Mutating an antibody Fv against the HTH-type transcriptional activator HxlR

Target, HxlR from Cyanophyceae: MVRGEKDSDCPVESAVKVLSGKWKILILWELRETPKRFAELRRGVTGITEKMLIQQLKELEKDRIIHRKDFHEMPPKVEYSLTERGRKLKPVFDALWKWGREQIQESS

Starting Fv: VH: QITLKESGPTLVKPTQTLTLTCTVSGFSLTEYAVNWIRQPPGKALEWLGVIVPDGIKYYNAAFMSRLTITKDNSKNQVVLTMNNMDPVDTATYYCARQHVEIDFAPFDYWGQGTLVTVSS VL: DIQMTQSPSSLSASVGDRVTITCKASQDVEYGLAWYQQKPGKAPKLLIYDATRRQTGVPDRFSGSGYGTDFTFTISSLQPEDIATYFCQQRGSGPYTFGQGTKLEIK

The two are predicted to dock like this:
């Protein structure tokens, strides 16, 4: 069990724990092609608050899914990108997008 | 409640060193940066410098030779030291909070300021 | 350093009037522009950041617009409690620089 309150080494459960919540998948979707600044992420993830975005980014960084690059300059400049581990999620993003598009077309 | 309060001498003679203390409450110096800004009477605000959570300091080049910013996280204090004061340094001095995770973060909370007069 | 030219330097208006203040940056600062209100003897208060975003708790009558070098701050319907000096601040490039302020008075 990777983070288990439960028994077993279920790979799907492990992946879900890393991507849990409304926001993490949407943040990673924004990072799928290029690194982004904080304000770019906030604009791209509609409805997220600054406080929530900060918390979600810290959790994704702790799980080593994203990399935070601090440019150590004034004014402060920080950039977020997918790690090698995070880029391995691209097929998951593509599958979610495809499934989601089909559901939108069917419900119209 | 988030507060910042500047304290220190209100009158300084030319060539003396000014020391001001910013005492903060309601937030941690390990999470937020604190800036020093001054306003000469009737003039625009001037940014002096900042100390960030990990202790790195950035100074305005115009003041860098005379300016030191330090902090004590456990006492919730940020200290400004400015050497070789001159009458043109007469101003109201402010400290202000800044978030470090947000691009181009504004100064969201300010102290009330303290007027420092430099005269013979 | 980026120079911030703010206009007008003072302004007199009636309650209910629309008030407009401008700031021009000498170089592109993108959206790195904030507006502050400072009442006599009081600390500055943040009103607008990122050029257009209202800070929490700031009334809807305050707004900002612009990008790059030309920025506008608007009070849609002036209230008596809005007597203050208003400053812009660029945060796009170091060092941070401020406009000289606009003193707003009620007729």
């Amino acid at each position: 069990m990777v983070r288990g309150e439960k028994d077993s080494d279920c790979p799907v459960e492990s992946a879900v724990k890393v991507l849990s919540g409304k926001w993490k998948i949407l943040i990673l979707w924004e990072l799928r092609e290029t690194p982004k600044r904080f304000a770019e992420l906030r604009r791209g993830v509609t409805g997220i608050t600054e406080k929530m975005l900060i918390q979600q980014l810290k959790e994704l960084e702790k799980d080593r899914i994203i990399h935070r690059k601090d440019f150590h300059e004034m004014p402060p400049k920080v950039e977020y990108s997918l790690t090698e581990r995070g880029r391995k999620l691209k097929p998951v993003f593509d599958a979610l997008w495809k499934w989601g598009r089909e559901q939108i077309q069917e419900s119209s | 409640q988030i507060t910042l309060k500047e304290s220190g001498p209100t009158l300084v003679k030319p060539t003396q060193t000014l020391t001001l203390t910013c005492t903060v409450s309601g937030f941690s110096l390990t999470e937020y940066a604190v800036n020093w800004i001054r306003q000469p009477p009737g003039k625009a605000l001037e940014w002096l410098g900042v100390i960030v959570p990990d202790g790195i300091k950035y100074y305005n080049a115009a003041f860098m030779s005379r300016l030191t910013i330090t902090k004590d996280n456990s006492k919730n204090q940020v200290v400004l030291t400015m050497n070789n004061m001159d009458p043109v340094d007469t101003a109201t001095y402010y400290c202000a909070r800044q978030h470090v995770e947000i691009d181009f973060a504004p100064f969201d909370y300010w102290g009330q300021g303290t007027l420092v007069t430099v005269s013979s | 350093d980026i120079q911030m030219t703010q206009s007008p330097s003072s302004l007199s208006a009636s309650v209910g009037d629309r008030v407009t203040i401008t700031c021009k940056a000498s170089q592109d600062v993108e959206y790195g522009l904030a507006w502050y209100q400072q009442k006599p003897g009081k600390a500055p208060k943040l009103l607008i950041y990122d050029a257009t975003r209202r800070q929490t708790g700031v009334p809807d009558r305050f707004s900002g617009s612009g990008y790059g070098t030309d920025f506008t701050f608007t009070i849609s319907s002036l209230q008596p409690e809005d007597i203050a000096t208003y400053f812009c601040q660029q945060r796009g490039s170091g060092p941070y620089t401020f406009g000289q302020g606009t003193k707003l008075e009620i007729k």

Binder residues are marked HC (heavy chain) or LC (light chain) and numbered sequentially along each chain, while unmarked residues belong to HxlR. All structures and binding effects here were computed, not measured.

At the starting site, CDR-H3 lay against a mixed nonpolar and charged surface. HC His99, HC Glu101 and HC Ile102 gathered around Ile54, HC Glu101 reached the strand residues Arg68 and Tyr80, and HC Asp103 paired with Arg37. The light chain met helical residues Ala39, Arg42 and Glu50, and both chains packed around the Met74 loop. Each design was made from the best design so far and compared with it, and mutations were carried forward only if it ranked higher.

1. LC Y31K, in CDR-L1, was predicted to be deleterious. The tyrosine had rested against Ala39, and with lysine the complex could not be placed reliably. Bringing a positive charge toward a helix that carries Arg42 and Arg43 may have been the problem.

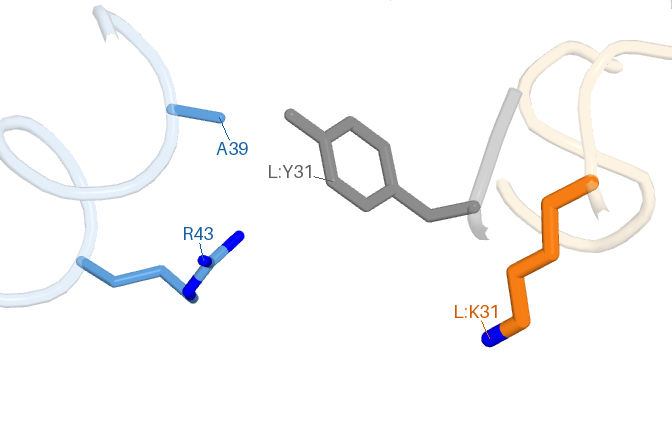
LC Y31K near Ala39 and Arg43, with the old side chain in gray, the new one in orange and target residues in blue. Here and below, any dashes link polar atoms that lie close in one sampled model; only those that persist from model to model count as bonds in the text.

2. LC R53N with LC Y96H gave a poorer predicted binder. LC Arg53 in CDR-L2 had lain against Arg42 despite their like charges, and LC Tyr96 in CDR-L3 had packed against Met74 and Pro75. The new geometry was uncertain. A smaller, more polar histidine could suit that nonpolar loop less well, but neither mutation was tested alone.

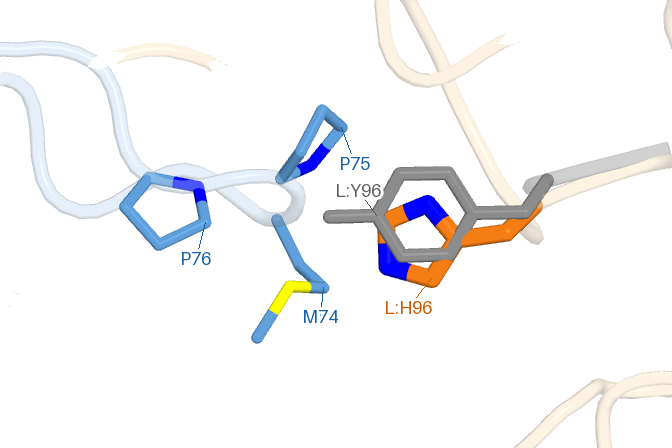
LC Y96H beside target Met74, Pro75 and Pro76.

3. HC I102N plus LC Y31W ranked about level with the start. In CDR-H3, the asparagine kept the isoleucine's contact with Phe38, lost Ile54 and hydrogen-bonded to Glu50, while LC Tyr49 let go of that glutamate. The tryptophan leaned on Arg43 instead of Ala39. Gains and losses may have cancelled, and neither mutation was kept.

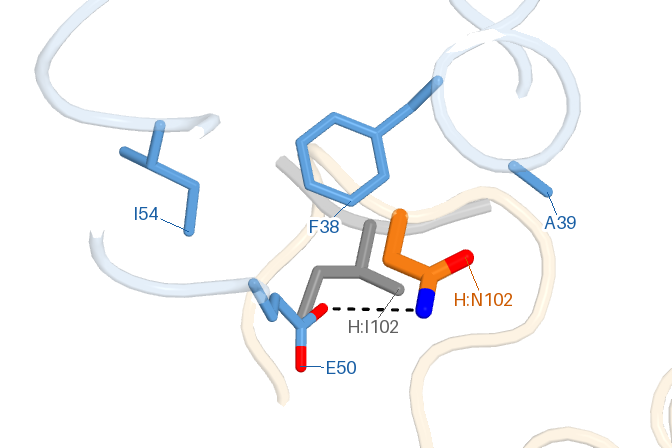
HC I102N with target Phe38, Ala39, Glu50 and Ile54.

4. LC Y31E was predicted to be neutral. Packing against Ala39 gave way to a salt bridge with Arg43. Glutamate fared better here than lysine had, as one would expect beside a basic helix, but the ion pair apparently offered no more than the ring it replaced.

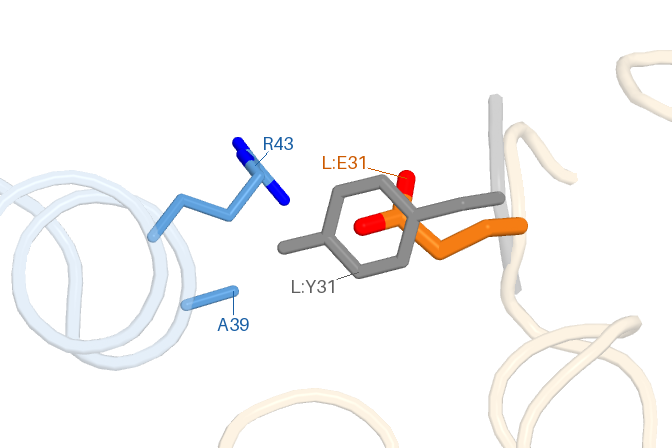
LC Y31E near target Ala39 and Arg43.

5. LC R53K left computed binding essentially unchanged. The lysine no longer packed against Arg42 but still held a positive charge close to it, so any repulsion presumably remained. HC Asp103 added packing and a backbone hydrogen bond with Ala39, without evident benefit.

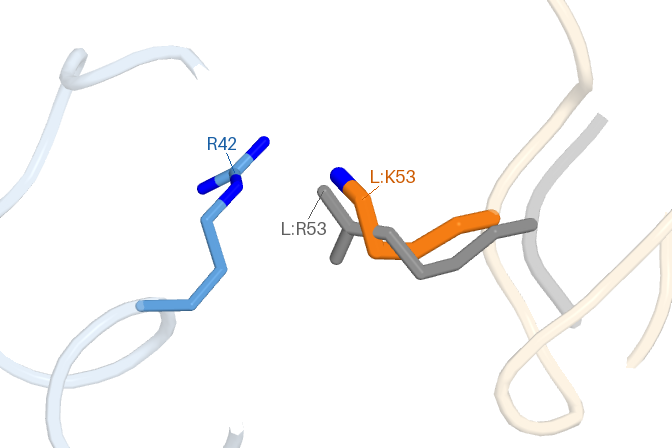
LC R53K next to target Arg42.

6. HC D103W was expected to reduce affinity. This CDR-H3 aspartate had packed against Arg37, formed a salt bridge with it and hydrogen-bonded to the Phe38 backbone. The mutant gave no trustworthy structure, but a bulky, neutral indole is unlikely to replace a small carboxylate in those roles.

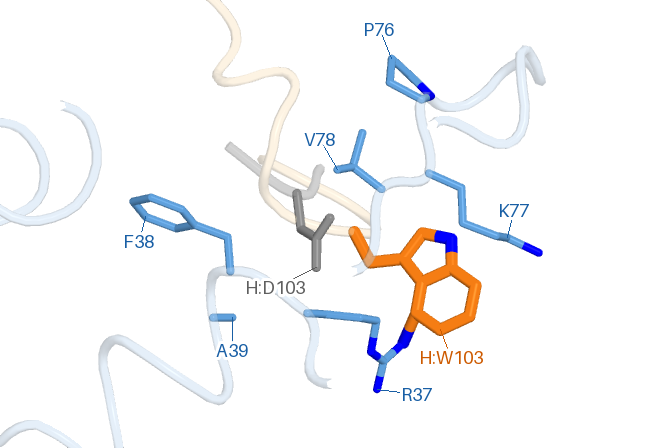
HC D103W among target Arg37, Phe38, Ala39 and Pro76 to Val78.

7. HC I102W ranked higher and became the best design so far. Tryptophan kept the contacts with Phe38 and Glu50 but gave up Ile54. Its neighbours rearranged: HC Glu101 switched its salt bridge from Arg68 to Lys58, and the backbones of HC Val100 and HC Glu101 hydrogen-bonded to Arg68 and Tyr80, respectively. LC Asp50 also ceased to sit near the like-charged Glu50. The benefit may have come from these shifts as much as from the larger ring.

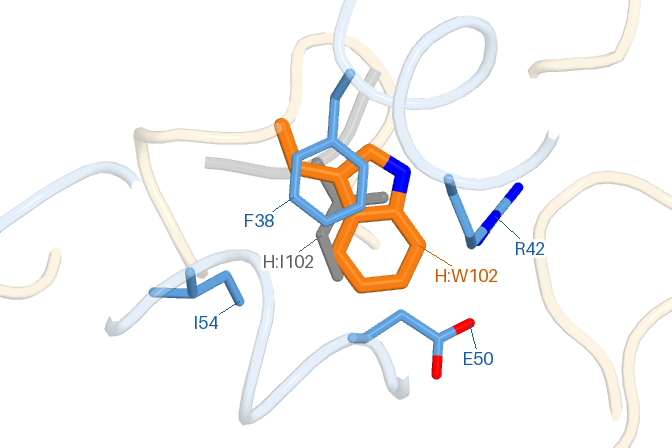
HC I102W with target Phe38, Arg42, Glu50 and Ile54.

8. With LC Y49L, computed binding went down. This framework tyrosine had both packed against Glu50 and hydrogen-bonded to it, whereas leucine hardly reached it. The shorter side chain and missing hydroxyl probably explain the drop, a reminder that framework residues can contribute directly to an interface.

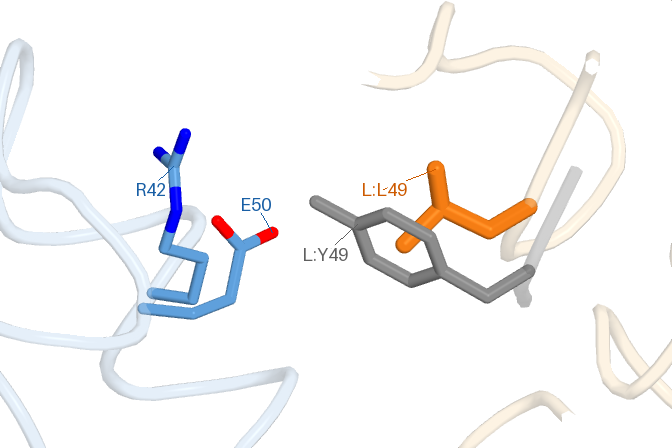
LC Y49L near target Arg42 and Glu50.

9. LC D50E made no clear difference to predicted binding. The CDR-L2 aspartate had by now paired with Arg42, and the longer glutamate reached Arg43 as well. However, CDR-H3 lost its salt bridge to Lys58 and its backbone hydrogen bonds to Arg68 and Tyr80, perhaps offsetting the gain. The aspartate stayed.

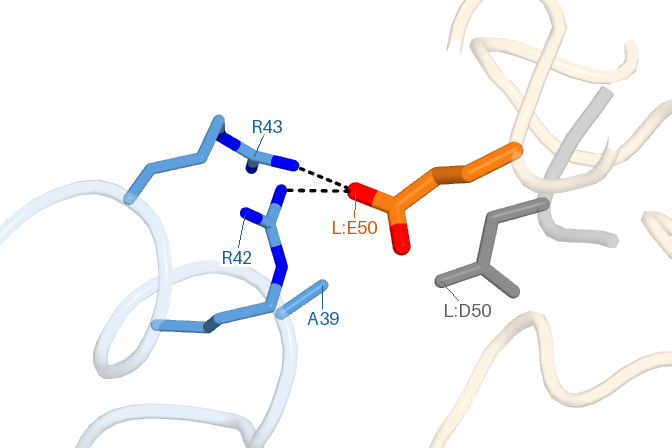
LC D50E facing target Ala39, Arg42 and Arg43.

10. HC E101D was expected to enhance affinity and was carried forward. The glutamate had lain against Ile54 and Lys58, pairing with the lysine and bonding to Tyr80 through its backbone. The aspartate instead nestled against Arg68, Val78 and Tyr80, with a salt bridge to Arg68 and a hydrogen bond to Tyr80. Elsewhere, HC Glu31 met Lys58 and HC Val100 met Pro76. Being a methylene shorter seems to have let the acid fit more snugly against the strands.

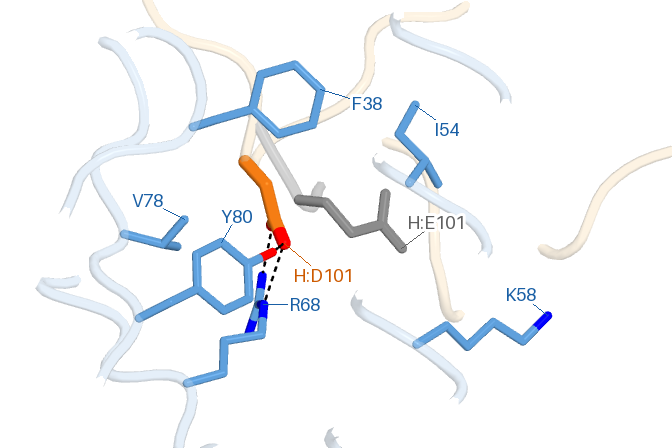
HC E101D among target Phe38, Ile54, Lys58, Arg68, Val78 and Tyr80.

11. HC V100W together with LC S93R was predicted to be neutral. The tryptophan kept the valine's contact with Pro76 and extended to Met74, but LC Tyr96 lost touch with Pro75. In CDR-L3, the arginine only grazed Pro75, as the serine had. The added bulk brought no net gain, and both mutations were dropped.

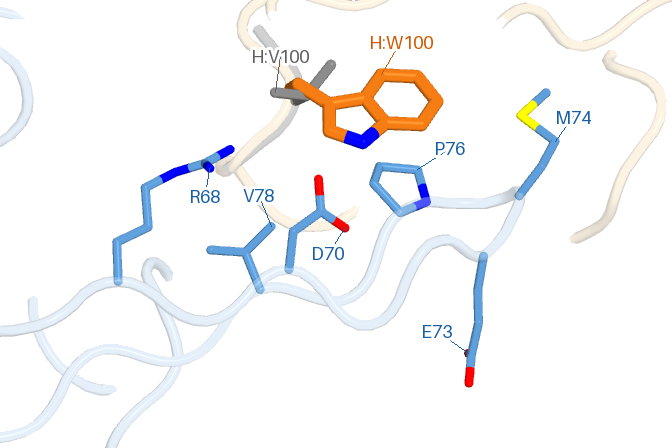
HC V100W beside target Arg68, Asp70, Glu73, Met74, Pro76 and Val78.

12. HC V100I with HC W102I gave a better predicted binder, and both were kept. HC Ile100 sat against Pro76 as the valine had. The restored HC Ile102 touched Phe38 but lacked the tryptophan's contact with Glu50, and LC Arg53 lost a salt bridge it had formed with Glu50. These contacts do not explain the gain. Isoleucine may have filled the space by Pro76 better, or tryptophan may have stopped helping once HC Asp101 was present.

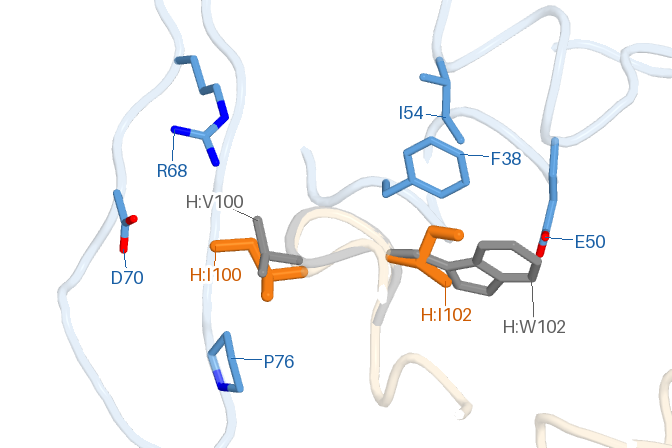
HC V100I and HC W102I with target Phe38, Glu50, Ile54, Arg68, Asp70 and Pro76.

13. HC E31Y, in CDR-H1, ranked about the same as the best design so far. The glutamate's salt bridge with Lys58 was exchanged for tyrosine packing against that residue. Lysine offers both a charged tip and a hydrocarbon stem, which may be why either partner was tolerated.

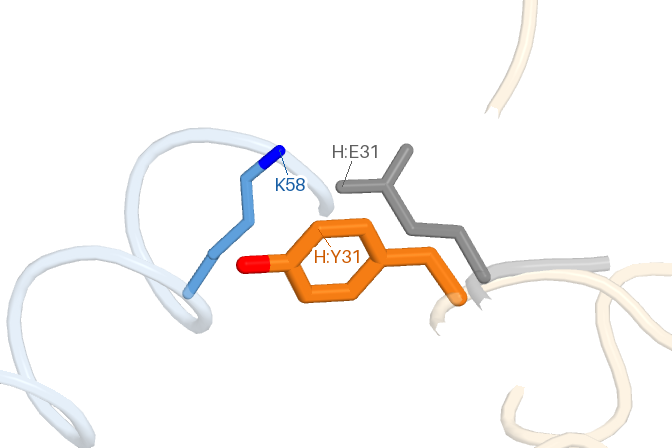
HC E31Y next to target Lys58.

14. HC D101T sent computed binding sharply down. Threonine still touched Tyr80 but lost the hydrogen bond to it, the Arg68 salt bridge and the Val78 packing. HC Asp103 also lost its hydrogen bonds to the Phe38 and Ala39 backbone, suggesting that HC Asp101 had helped position the rest of the loop.

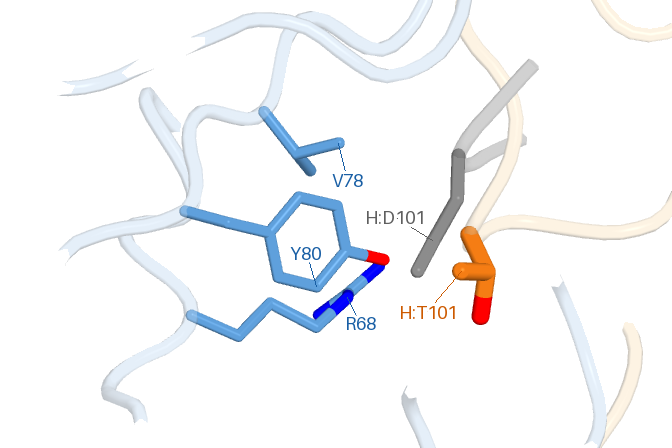
HC D101T with target Arg68, Val78 and Tyr80.

15. HC Y58G plus HC I100F was predicted to be strongly deleterious. The CDR-H2 tyrosine had covered Glu73 and Met74, and the isoleucine had touched Pro76. The mutant's placement was too uncertain to read contacts from. Since a large ring at HC position 100 was tolerated in design 11, removing the tyrosine side chain is the likelier cause, though this was not isolated.

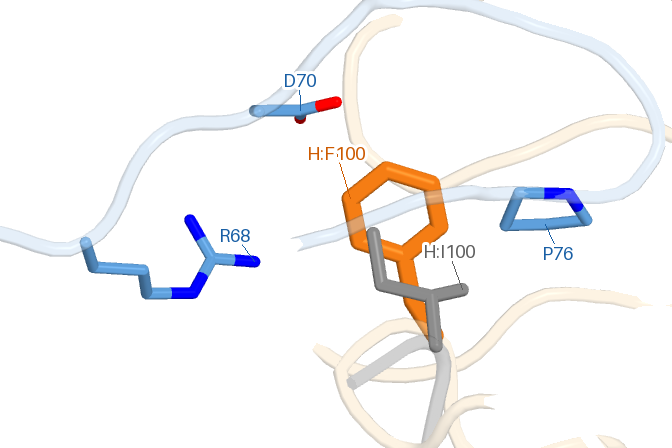
HC I100F near target Arg68, Asp70 and Pro76.

16. HC D101M combined with LC D50W ranked far lower. The methionine left Arg68 for Ile54 and Lys58, holding Tyr80 through a backbone hydrogen bond. The tryptophan spread over Phe38, Ala39 and Arg42 in place of the Arg42 salt bridge, and HC Asp103 again lost its bonds to the target backbone. Nonpolar contact apparently could not make up for the lost polar interactions, although each mutation's share is unknown.

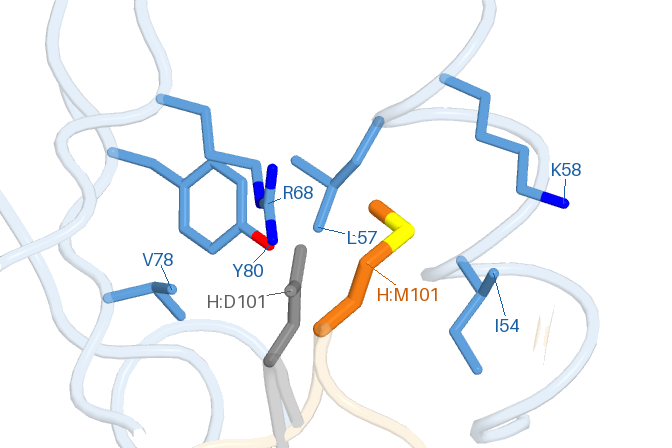
HC D101M among target Ile54, Leu57, Lys58, Arg68, Val78 and Tyr80.

17. HC H99V with LC Y96V gave a much poorer predicted binder. The CDR-H3 histidine had rested on Ile54, and the tyrosine on Met74 and Pro75. No dependable arrangement emerged for the mutant. Replacing both rings with short valines plausibly weakened separate parts of the interface at once.

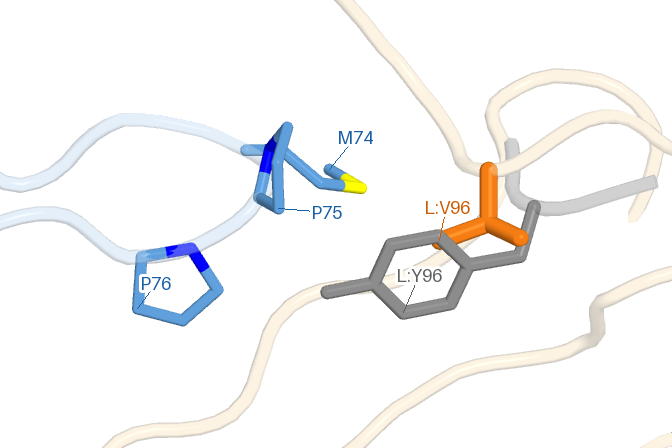
LC Y96V beside target Met74, Pro75 and Pro76.

18. HC H99I was expected to reduce affinity. Isoleucine preserved the contact with Ile54, yet HC Asp101 lost Val78, and HC Asp103 lost its Ala39 packing and its hydrogen bond to the Phe38 backbone. The flat, polar histidine may support the loop's shape in a way that a branched aliphatic side chain does not.

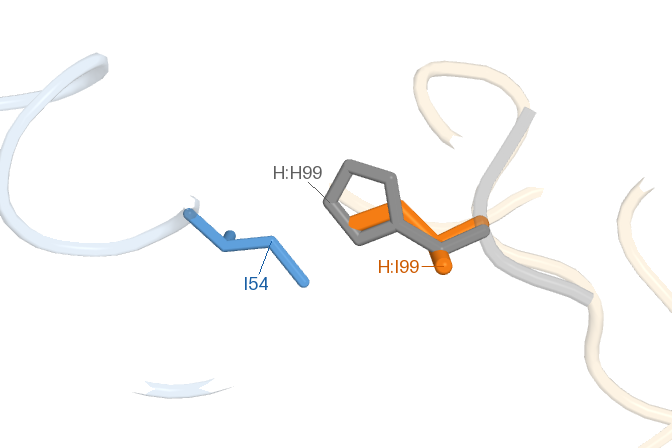
HC H99I next to target Ile54.

The best overall was design 12, which ranked far higher than the start and had a confidently predicted interface. Because HC position 102 returned to isoleucine, it differed from the start only by HC V100I and HC E101D.

Final Fv: VH: QITLKESGPTLVKPTQTLTLTCTVSGFSLTEYAVNWIRQPPGKALEWLGVIVPDGIKYYNAAFMSRLTITKDNSKNQVVLTMNNMDPVDTATYYCARQHIDIDFAPFDYWGQGTLVTVSS VL: DIQMTQSPSSLSASVGDRVTITCKASQDVEYGLAWYQQKPGKAPKLLIYDATRRQTGVPDRFSGSGYGTDFTFTISSLQPEDIATYFCQQRGSGPYTFGQGTKLEIK

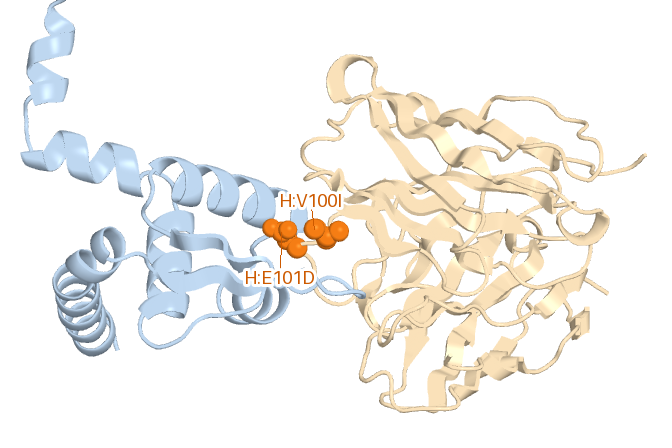
The whole final complex, with HxlR in pale blue, the Fv in pale orange and the HC V100I and HC E101D side chains as orange spheres.

Against this target, the predictions favor short acidic side chains in CDR-H3: HC Asp101 for Arg68 and Tyr80, and HC Asp103 for Arg37 and the adjoining backbone. Around them, they favor HC His99 against Ile54 and nonpolar residues at HC positions 100 and 102 against Pro76 and Phe38, with isoleucine at both the best combination tried. They also favor LC Tyr49 for Glu50, and tyrosines at HC position 58 and LC position 96 around Met74, though the evidence for those last two came only from paired mutations.

LC position 50 appears to suit either acid opposite Arg42, and position 31 in either chain tolerated acidic or aromatic residues, but new salt bridges to Arg43 brought no predicted gain. The changes to avoid, by these predictions, are replacing the CDR-H3 aspartates with neutral residues, making HC His99 aliphatic, shrinking the tyrosines at Glu50 and Met74, and putting lysine at LC position 31 beside the basic helix.